Researcher: The target is a DUF1659 domain-containing protein from Eubacteriales, and the binder is a nanobody.

Target: MSVVITPAGTALVIVYQTGLSDSGAPITRQRTLNNIGRNISEQAVYEAAHAIFSLSEHTLLEVYFRRTDELTEEE

Starting nanobody: QLQLVESGGGLVQAGGSMRLSCAASRNIGKDTVGWHRQAPGKQRELVAKIALGFTKYADSVKGRFTISRDNTKNTVYLQMNSLKVEDTAVYYCAATEFYSPTTYWGQGTQVTVSS

In silico complex, binder last:
């Protein structure tokens, strides 16, 4: 049995706080930019996220560079 | 290369409305797109920006202008309401690429607001 790895996608995910709940817990939202490719560096993704989010008055919490691979079996 | 073409400018009476369009030569849904304007004898100034659904406006246009994007048409709009004579300027579309710090500019469209 051999496993084949096939790239399936990439995304930039920006997680941010829009306010507080009645209990004082953070209310979070996220925005996702799909299909950003694999040739972009982690540094460039981080910088792009901050440039995009600089338009917002909300509080930035987390930035993710998500990479997805499909795993299949090949004979 | 990204090409941007502005349209929708013209002459309008104060208090009126106008919508500018910025058509892009490719999908710009990943890019930061904005409208700038330059009145005679003044420096070019930011009017509005949009990136990934986040928007920012100059204080002088807040509540009157709305930036929006239609990714199916590769087009960004500026809806201008309650126009004032001081809004008279050449309006430029600008886009900064997601993958590169390169900014592309359109040729501009004239907006003239008469009293």
């Amino acid at each position: 049995m051999s496993v084949v790895i096939t790239p399936a996608g990439t995304a930039l995910v920006i997680v941010y706080q829009t306010g507080l709940s009645d209990s004082g817990a953070p209310i979070t939202r996220q925005r996702t930019l799909n299909n950003i490719g694999r040739n972009i560096s982690e540094q460039a993704v981080y910088e792009a996220a901050h440039a995009i989010f600089s338009l917002s008055e909300h509080t930035l919490l987390e930035v993710y560079f998500r990479r997805t691979d499909e795993l299949t079996e090949e004979e | 290369q990204l090409q941007l073409v502005e349209s929708g400018g013209g002459l309008v009476q104060a208090g009126g409305s106008m919508r500018l369009s910025c058509a892009a030569s490719r999908n710009i849904g990943k890019d930061t797109v904005g409208w700038h304007r330059q009145a005679p004898g003044k420096q070019r100034e930011l009017v509005a920006k949009i990136a990934l659904g986040f928007t920012k406006y100059a204080d002088s246009v807040k509540g009157r202008f709305t930036i929006s994007r239609d990714n199916t048409k590769n087009t960004v709009y500026l809806q201008m309401n309650s126009l004032k004579v001081e809004d008279t300027a050449v309006y430029y579309c600008a886009a900064t690429e997601f993958y590169s710090p390169t900014t592309y500019w359109g040729q501009g469209t004239q907006v003239t607001v008469s009293s």

Where is the site?

Modeller: It spans the target's helical residues from Ala44 to Leu55, strand residues including Arg31 and Leu33, and loop residues including Ile36 and Ile40. Nanobody numbering is sequential. All structures and outcomes here are computed, not measured.

Researcher: Any binding benefit from G29Y+I50T? Gly29 in CDR1 only grazes target Leu33, and Ile50 in CDR2 grazes target Leu55.

Modeller: Yes, a predicted benefit, making this mutant the running best. Tyr29 rests against target Leu33 and hydrogen-bonds to the backbone of Asn34 and Asn35, while Thr50 stays marginal. That points to the tyrosine, though neither substitution is isolated.

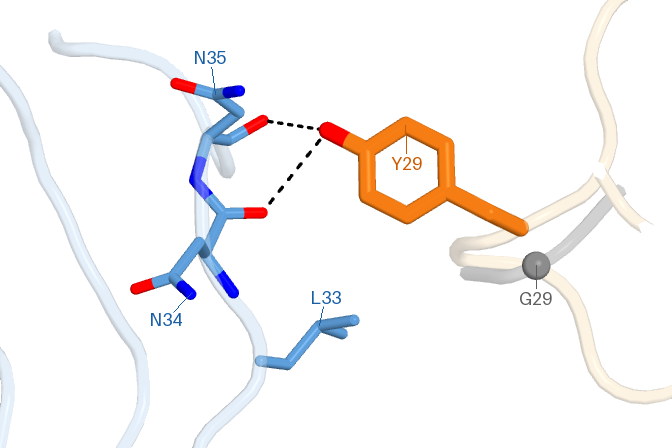
G29Y beside target Leu33, Asn34 and Asn35, with the old residue gray, the new orange and the target blue. Each close-up shows one of several predicted models, with close polar atoms joined by dashes; the discussion ignores those that don't recur across predictions.

Researcher: What does F54W+Y99I do to the strength of the complex? Phe54 in CDR2 contacts target Tyr16, Arg31, Ile52, Phe53, Leu55 and Ser56. Tyr99 in CDR3 meets target Ile36 and Ile40, hydrogen-bonding to the former's backbone.

Modeller: Strengthens it, in the prediction, so both carry forward. Trp54 adds target Ile14 and a hydrogen bond to Ser56, plausibly through its larger ring and NH group. Ile99 gives up the backbone bond and lies against target Ile40, Ala44 and Val45.

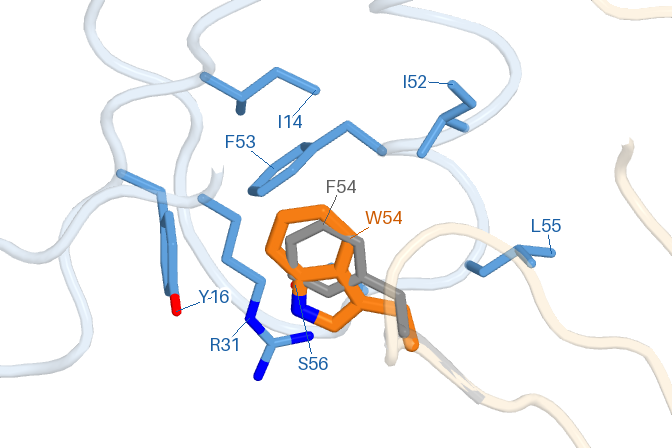
F54W among target Ile14, Tyr16, Arg31, Ile52, Phe53 and Ser56.

Researcher: Is V33I+I99P harmful or helpful? It replaces that Ile99, along with CDR1's Val33, which has no consistent target contact.

Modeller: Helpful, as modelled, and this becomes the running best. Pro99 touches the same residues, and binder Ile33 still makes no lasting contact. Binder Lys56 gains target Leu55, and binder Phe98 gains target Val45. Proline may stiffen CDR3 usefully, but Ile33 could act indirectly.

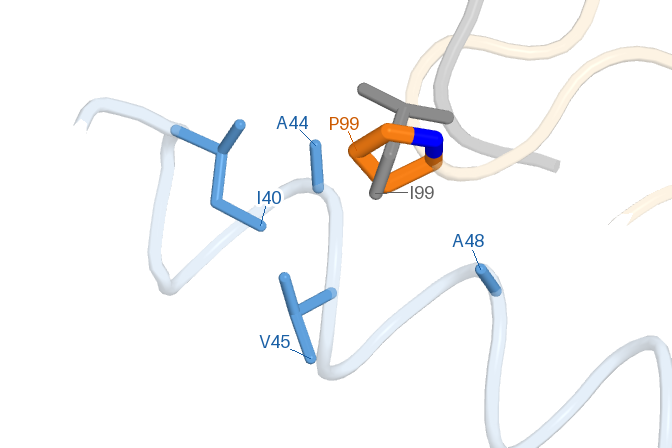
I99P beside target Ile40, Ala44, Val45 and Ala48.

Researcher: Is complex formation favoured or disfavoured by K56A+S100M? CDR2's Lys56 leans on target Leu55, and CDR3's Ser100 brushes target Ala44.

Modeller: Neither; predicted formation is about the same, and the running best stays. Ala56 and Met100 only skim those same residues, suggesting both positions are peripheral.

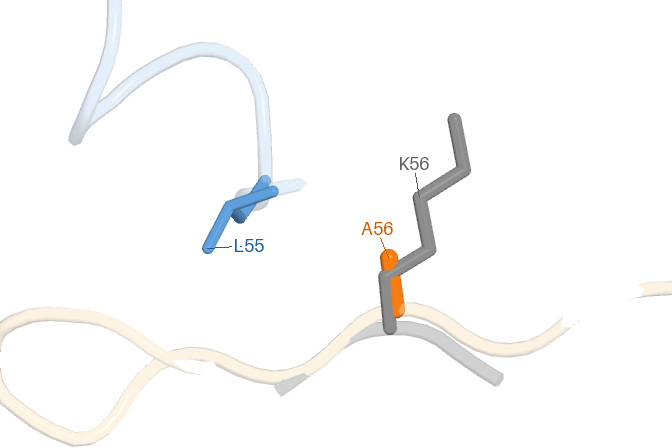
K56A beside target Leu55.

Researcher: What's the likely effect of Y29S+F98W? Binder Tyr29 makes its backbone bonds, and CDR3's Phe98 nestles among target Leu12, Leu33, Ile36, Val45, Ala48 and Ile52.

Modeller: Likely a loss in predicted binding. Ser29 has no stable contact, and Trp98 reaches only target Ala48, Ala51 and Ile52. Serine may be too short, and tryptophan too bulky for that hydrophobic pocket.

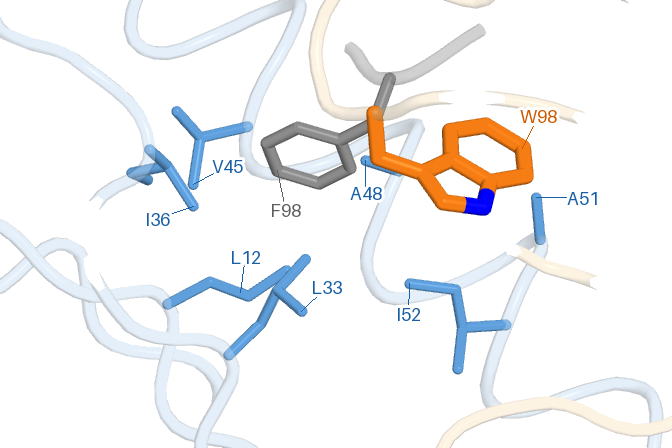
F98W among target Leu12, Leu33, Ile36, Val45, Ala48 and Ile52.

Researcher: Your verdict on L52F+W54Y: help, hindrance or neither? CDR2's Leu52 touches target Arg31, Leu33 and Ile52, with a backbone hydrogen bond to Arg31. Binder Trp54 bridges strand and helix residues.

Modeller: A large predicted hindrance. The nanobody has no reliable placement, so new contacts can't be read. Phenylalanine might crowd position 52, or tyrosine underfill position 54.

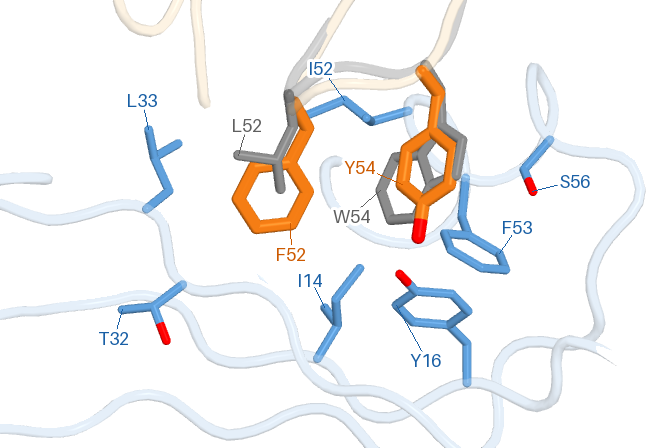
L52F+W54Y near target Ile14, Tyr16, Leu33, Ile52 and Phe53.

Researcher: Any benefit from L52S+G53L? Binder Leu52 and Gly53 both hydrogen-bond through their backbones to target Arg31.

Modeller: None. It's a major predicted liability, with the binding mode uncertain. Serine sheds hydrophobic surface, and replacing glycine may strain the backbone that meets the target strand.

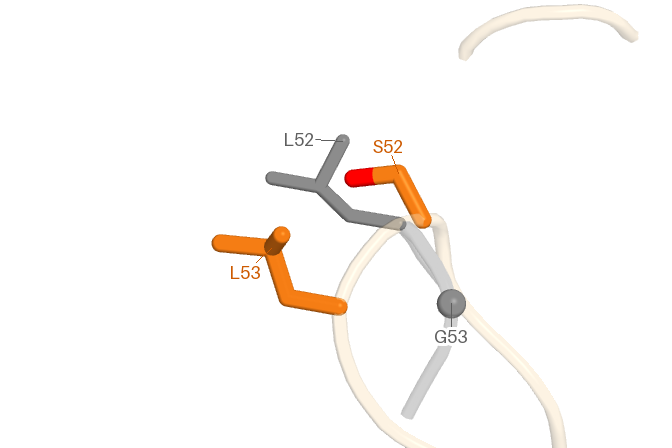
L52S+G53L, with no target residue near enough to draw.

Researcher: What does A51F+W54Y do to the complex's strength? CDR2's Ala51 sits against target Ile52, which binder Trp54 also contacts.

Modeller: Greatly weakens it, as computed, and no dependable arrangement emerges. Phenylalanine may not fit alanine's space, though W54Y could also be responsible.

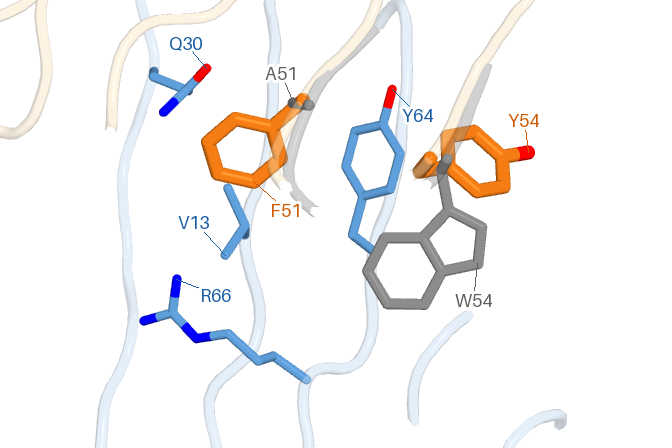
A51F+W54Y with the binders overlaid, near target Val13, Gln30, Tyr64 and Arg66.

Researcher: Is A51M+F98Y harmful or helpful? Binder Ala51 meets target Ile52, and binder Phe98 occupies the hydrophobic pocket.

Modeller: Predicted to be very harmful, with no trustworthy geometry. Bulk at position 51 is again a suspect, as is burying a hydroxyl among nonpolar side chains.

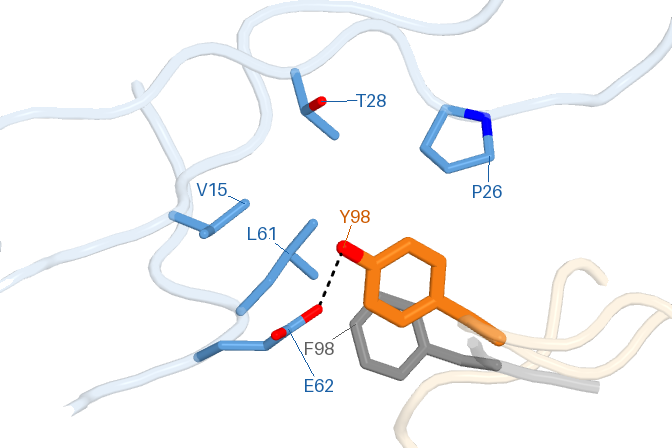
F98Y with the binders overlaid, near target Val15, Pro26, Thr28, Leu61 and Glu62.

Researcher: Is complex formation favoured or disfavoured by K30F+L52D? CDR1's Lys30 lies along target Leu33 and Ile36, and binder Leu52 shares that Leu33.

Modeller: Strongly disfavoured in the prediction, with the docking unresolved. Aspartate's charge probably suits the hydrophobic neighbours poorly, despite target Arg31 nearby. The part played by Phe30 is unclear.

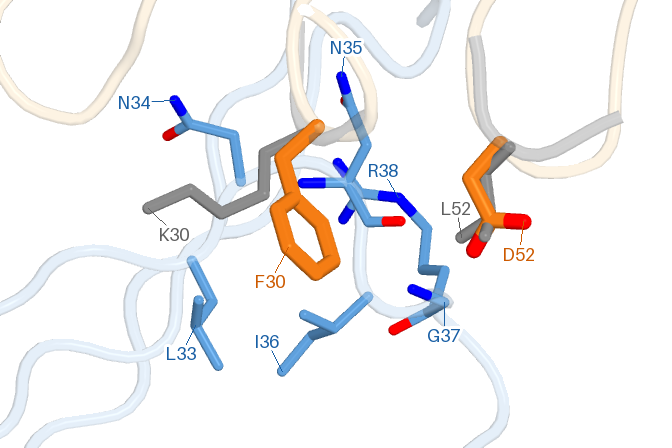
K30F+L52D near target Leu33 through Arg38.

Researcher: What's the likely effect of Y29Q+W54Y? Binder Tyr29 hydrogen-bonds to target Asn34 and Asn35, and binder Trp54 to target Ser56.

Modeller: A large expected loss in binding, without a credible structure to explain it. Every mutant containing W54Y fares badly, but always alongside another substitution.

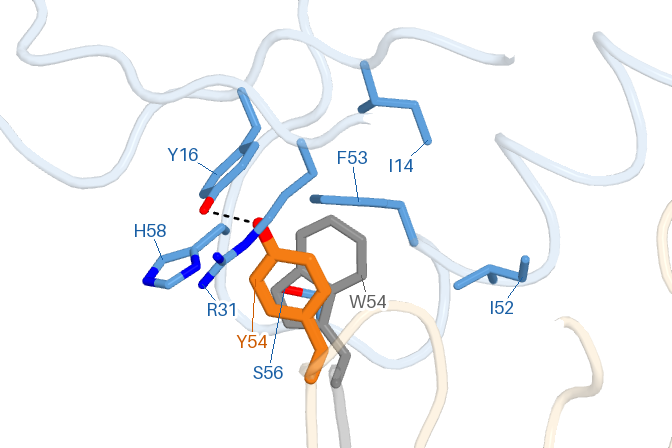
W54Y among target Ile14, Tyr16, Arg31, Phe53, Ser56 and His58.

Researcher: Is K49I+P99N a help, a hindrance or neither? CDR2's Lys49 contacts target Leu55, and binder Pro99 covers target Ile40, Ala44 and Val45.

Modeller: A severe hindrance, as modelled. The nanobody shifts: Ile49 meets target Ala51 and Ile52, Asn99 meets target Asn39 and Ile40, and binder Tyr29 loses its hydrogen bonds. The new contacts apparently don't compensate.

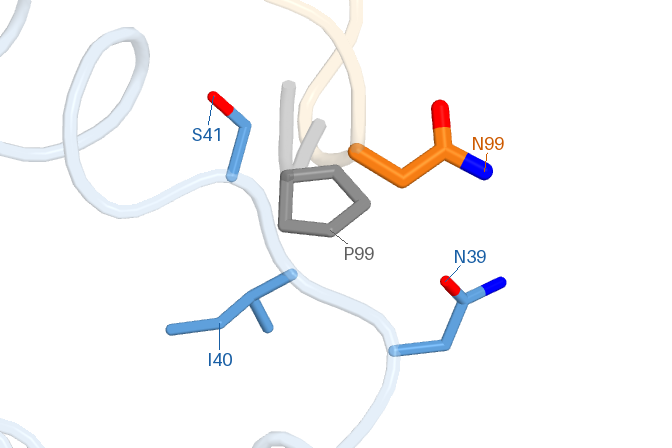
P99N with the binders overlaid, beside target Asn39, Ile40 and Ser41.

Researcher: Any benefit from Y29G+P99G? It replaces the binder rings resting on target Leu33 and on the Ile40, Ala44 and Val45 patch.

Modeller: None. It's a predicted liability. Both glycines make only glancing contact, and binder Phe98 loses target Val45. Lost surface and looser loops are plausible causes.

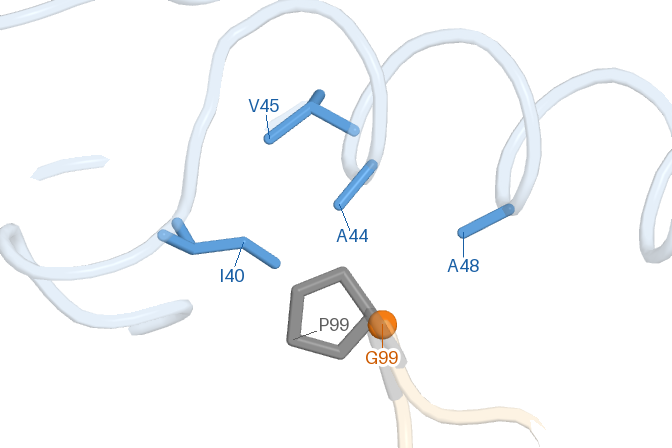
P99G beside target Ile40, Ala44, Val45 and Ala48.

Researcher: What does K49L+L52W do to the complex's strength? Binder Lys49 touches target Leu55, and binder Leu52 sits between target Arg31, Leu33 and Ile52.

Modeller: Weakens it sharply, by prediction, with no convincing placement. Tryptophan may overfill leucine's space, though binder Leu49 could contribute.

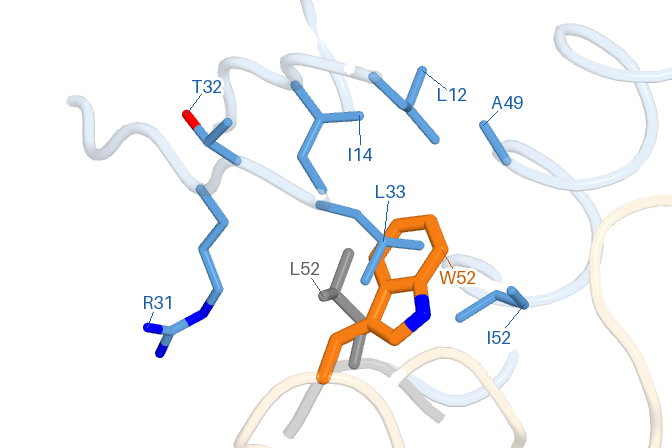
L52W among target Leu12, Ile14, Arg31, Leu33 and Ile52.

Researcher: Is Y29G+P99Y harmful or helpful? Binder Tyr29 contacts target Leu33, Asn34 and Asn35, and binder Pro99 lies against target Ile40, Ala44 and Val45.

Modeller: Very harmful, as computed. Gly29 hardly reaches target Leu33, while Tyr99 contacts target Ile36 and Ile40, hydrogen-bonding to the former's backbone. Binder Phe98 trades target Val45 for Ile40. The Y29G+P99G mutant differs only at position 99, so here tyrosine seems to fit worse than glycine despite that bond.

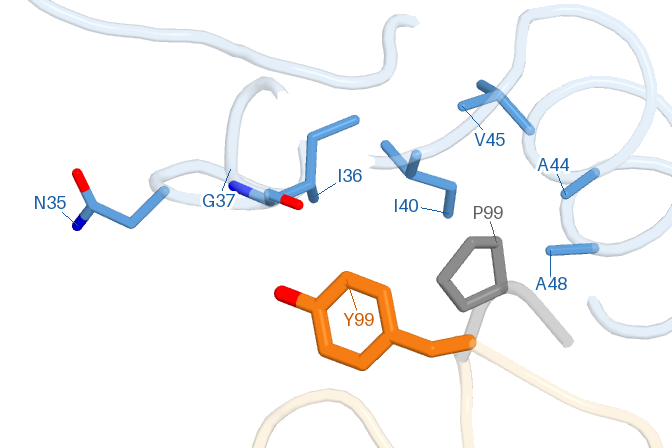
P99Y beside target Asn35, Ile36, Ile40, Ala44 and Val45.

Researcher: Is complex formation favoured or disfavoured by Y29R+L52Q? Binder Tyr29 and Leu52 both rest on target Leu33.

Modeller: Heavily disfavoured in the prediction, with the orientation uncertain. Flexible polar side chains may be poor replacements against that leucine.

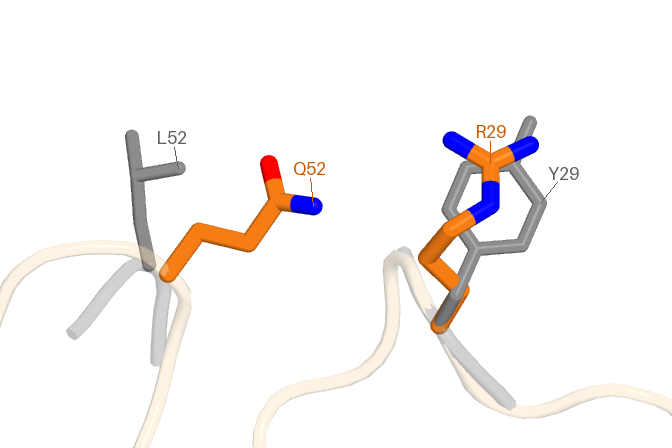
Y29R+L52Q, with no target residue near enough to draw.

Researcher: Which design is best overall?

Modeller: The one carrying G29Y+V33I+I50T+F54W+Y99P. Its predicted binding is far better than the start's, with a confidently modelled interface.

Final nanobody: QLQLVESGGGLVQAGGSMRLSCAASRNIYKDTIGWHRQAPGKQRELVAKTALGWTKYADSVKGRFTISRDNTKNTVYLQMNSLKVEDTAVYYCAATEFPSPTTYWGQGTQVTVSS

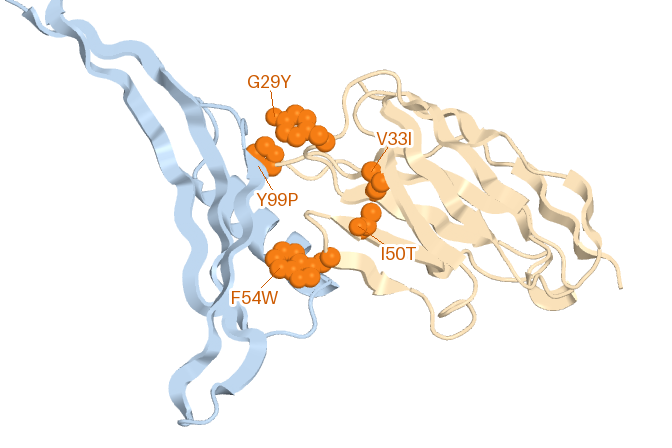
The final complex, with the target pale blue, the binder pale orange and side chains differing from the start as orange spheres.

Researcher: What does this target want from a binder?

Modeller: The predictions favour closely fitted hydrophobic contacts edged with hydrogen bonds. On the binder, that means Tyr29 reaching the target backbone, small Ala51, Leu52 and Gly53 along the target strand, Trp54 bridging strand and helix, Phe98 in the pocket and compact Pro99 beside it. Positions 56 and 100 look tolerant. Because substitutions come in pairs, individual preferences are inferences, but the predictions argue against bulk at 51 or 53, polar or aromatic residues at 52, tyrosine at 54 or 99, larger or more polar rings at 98, and giving up Tyr29.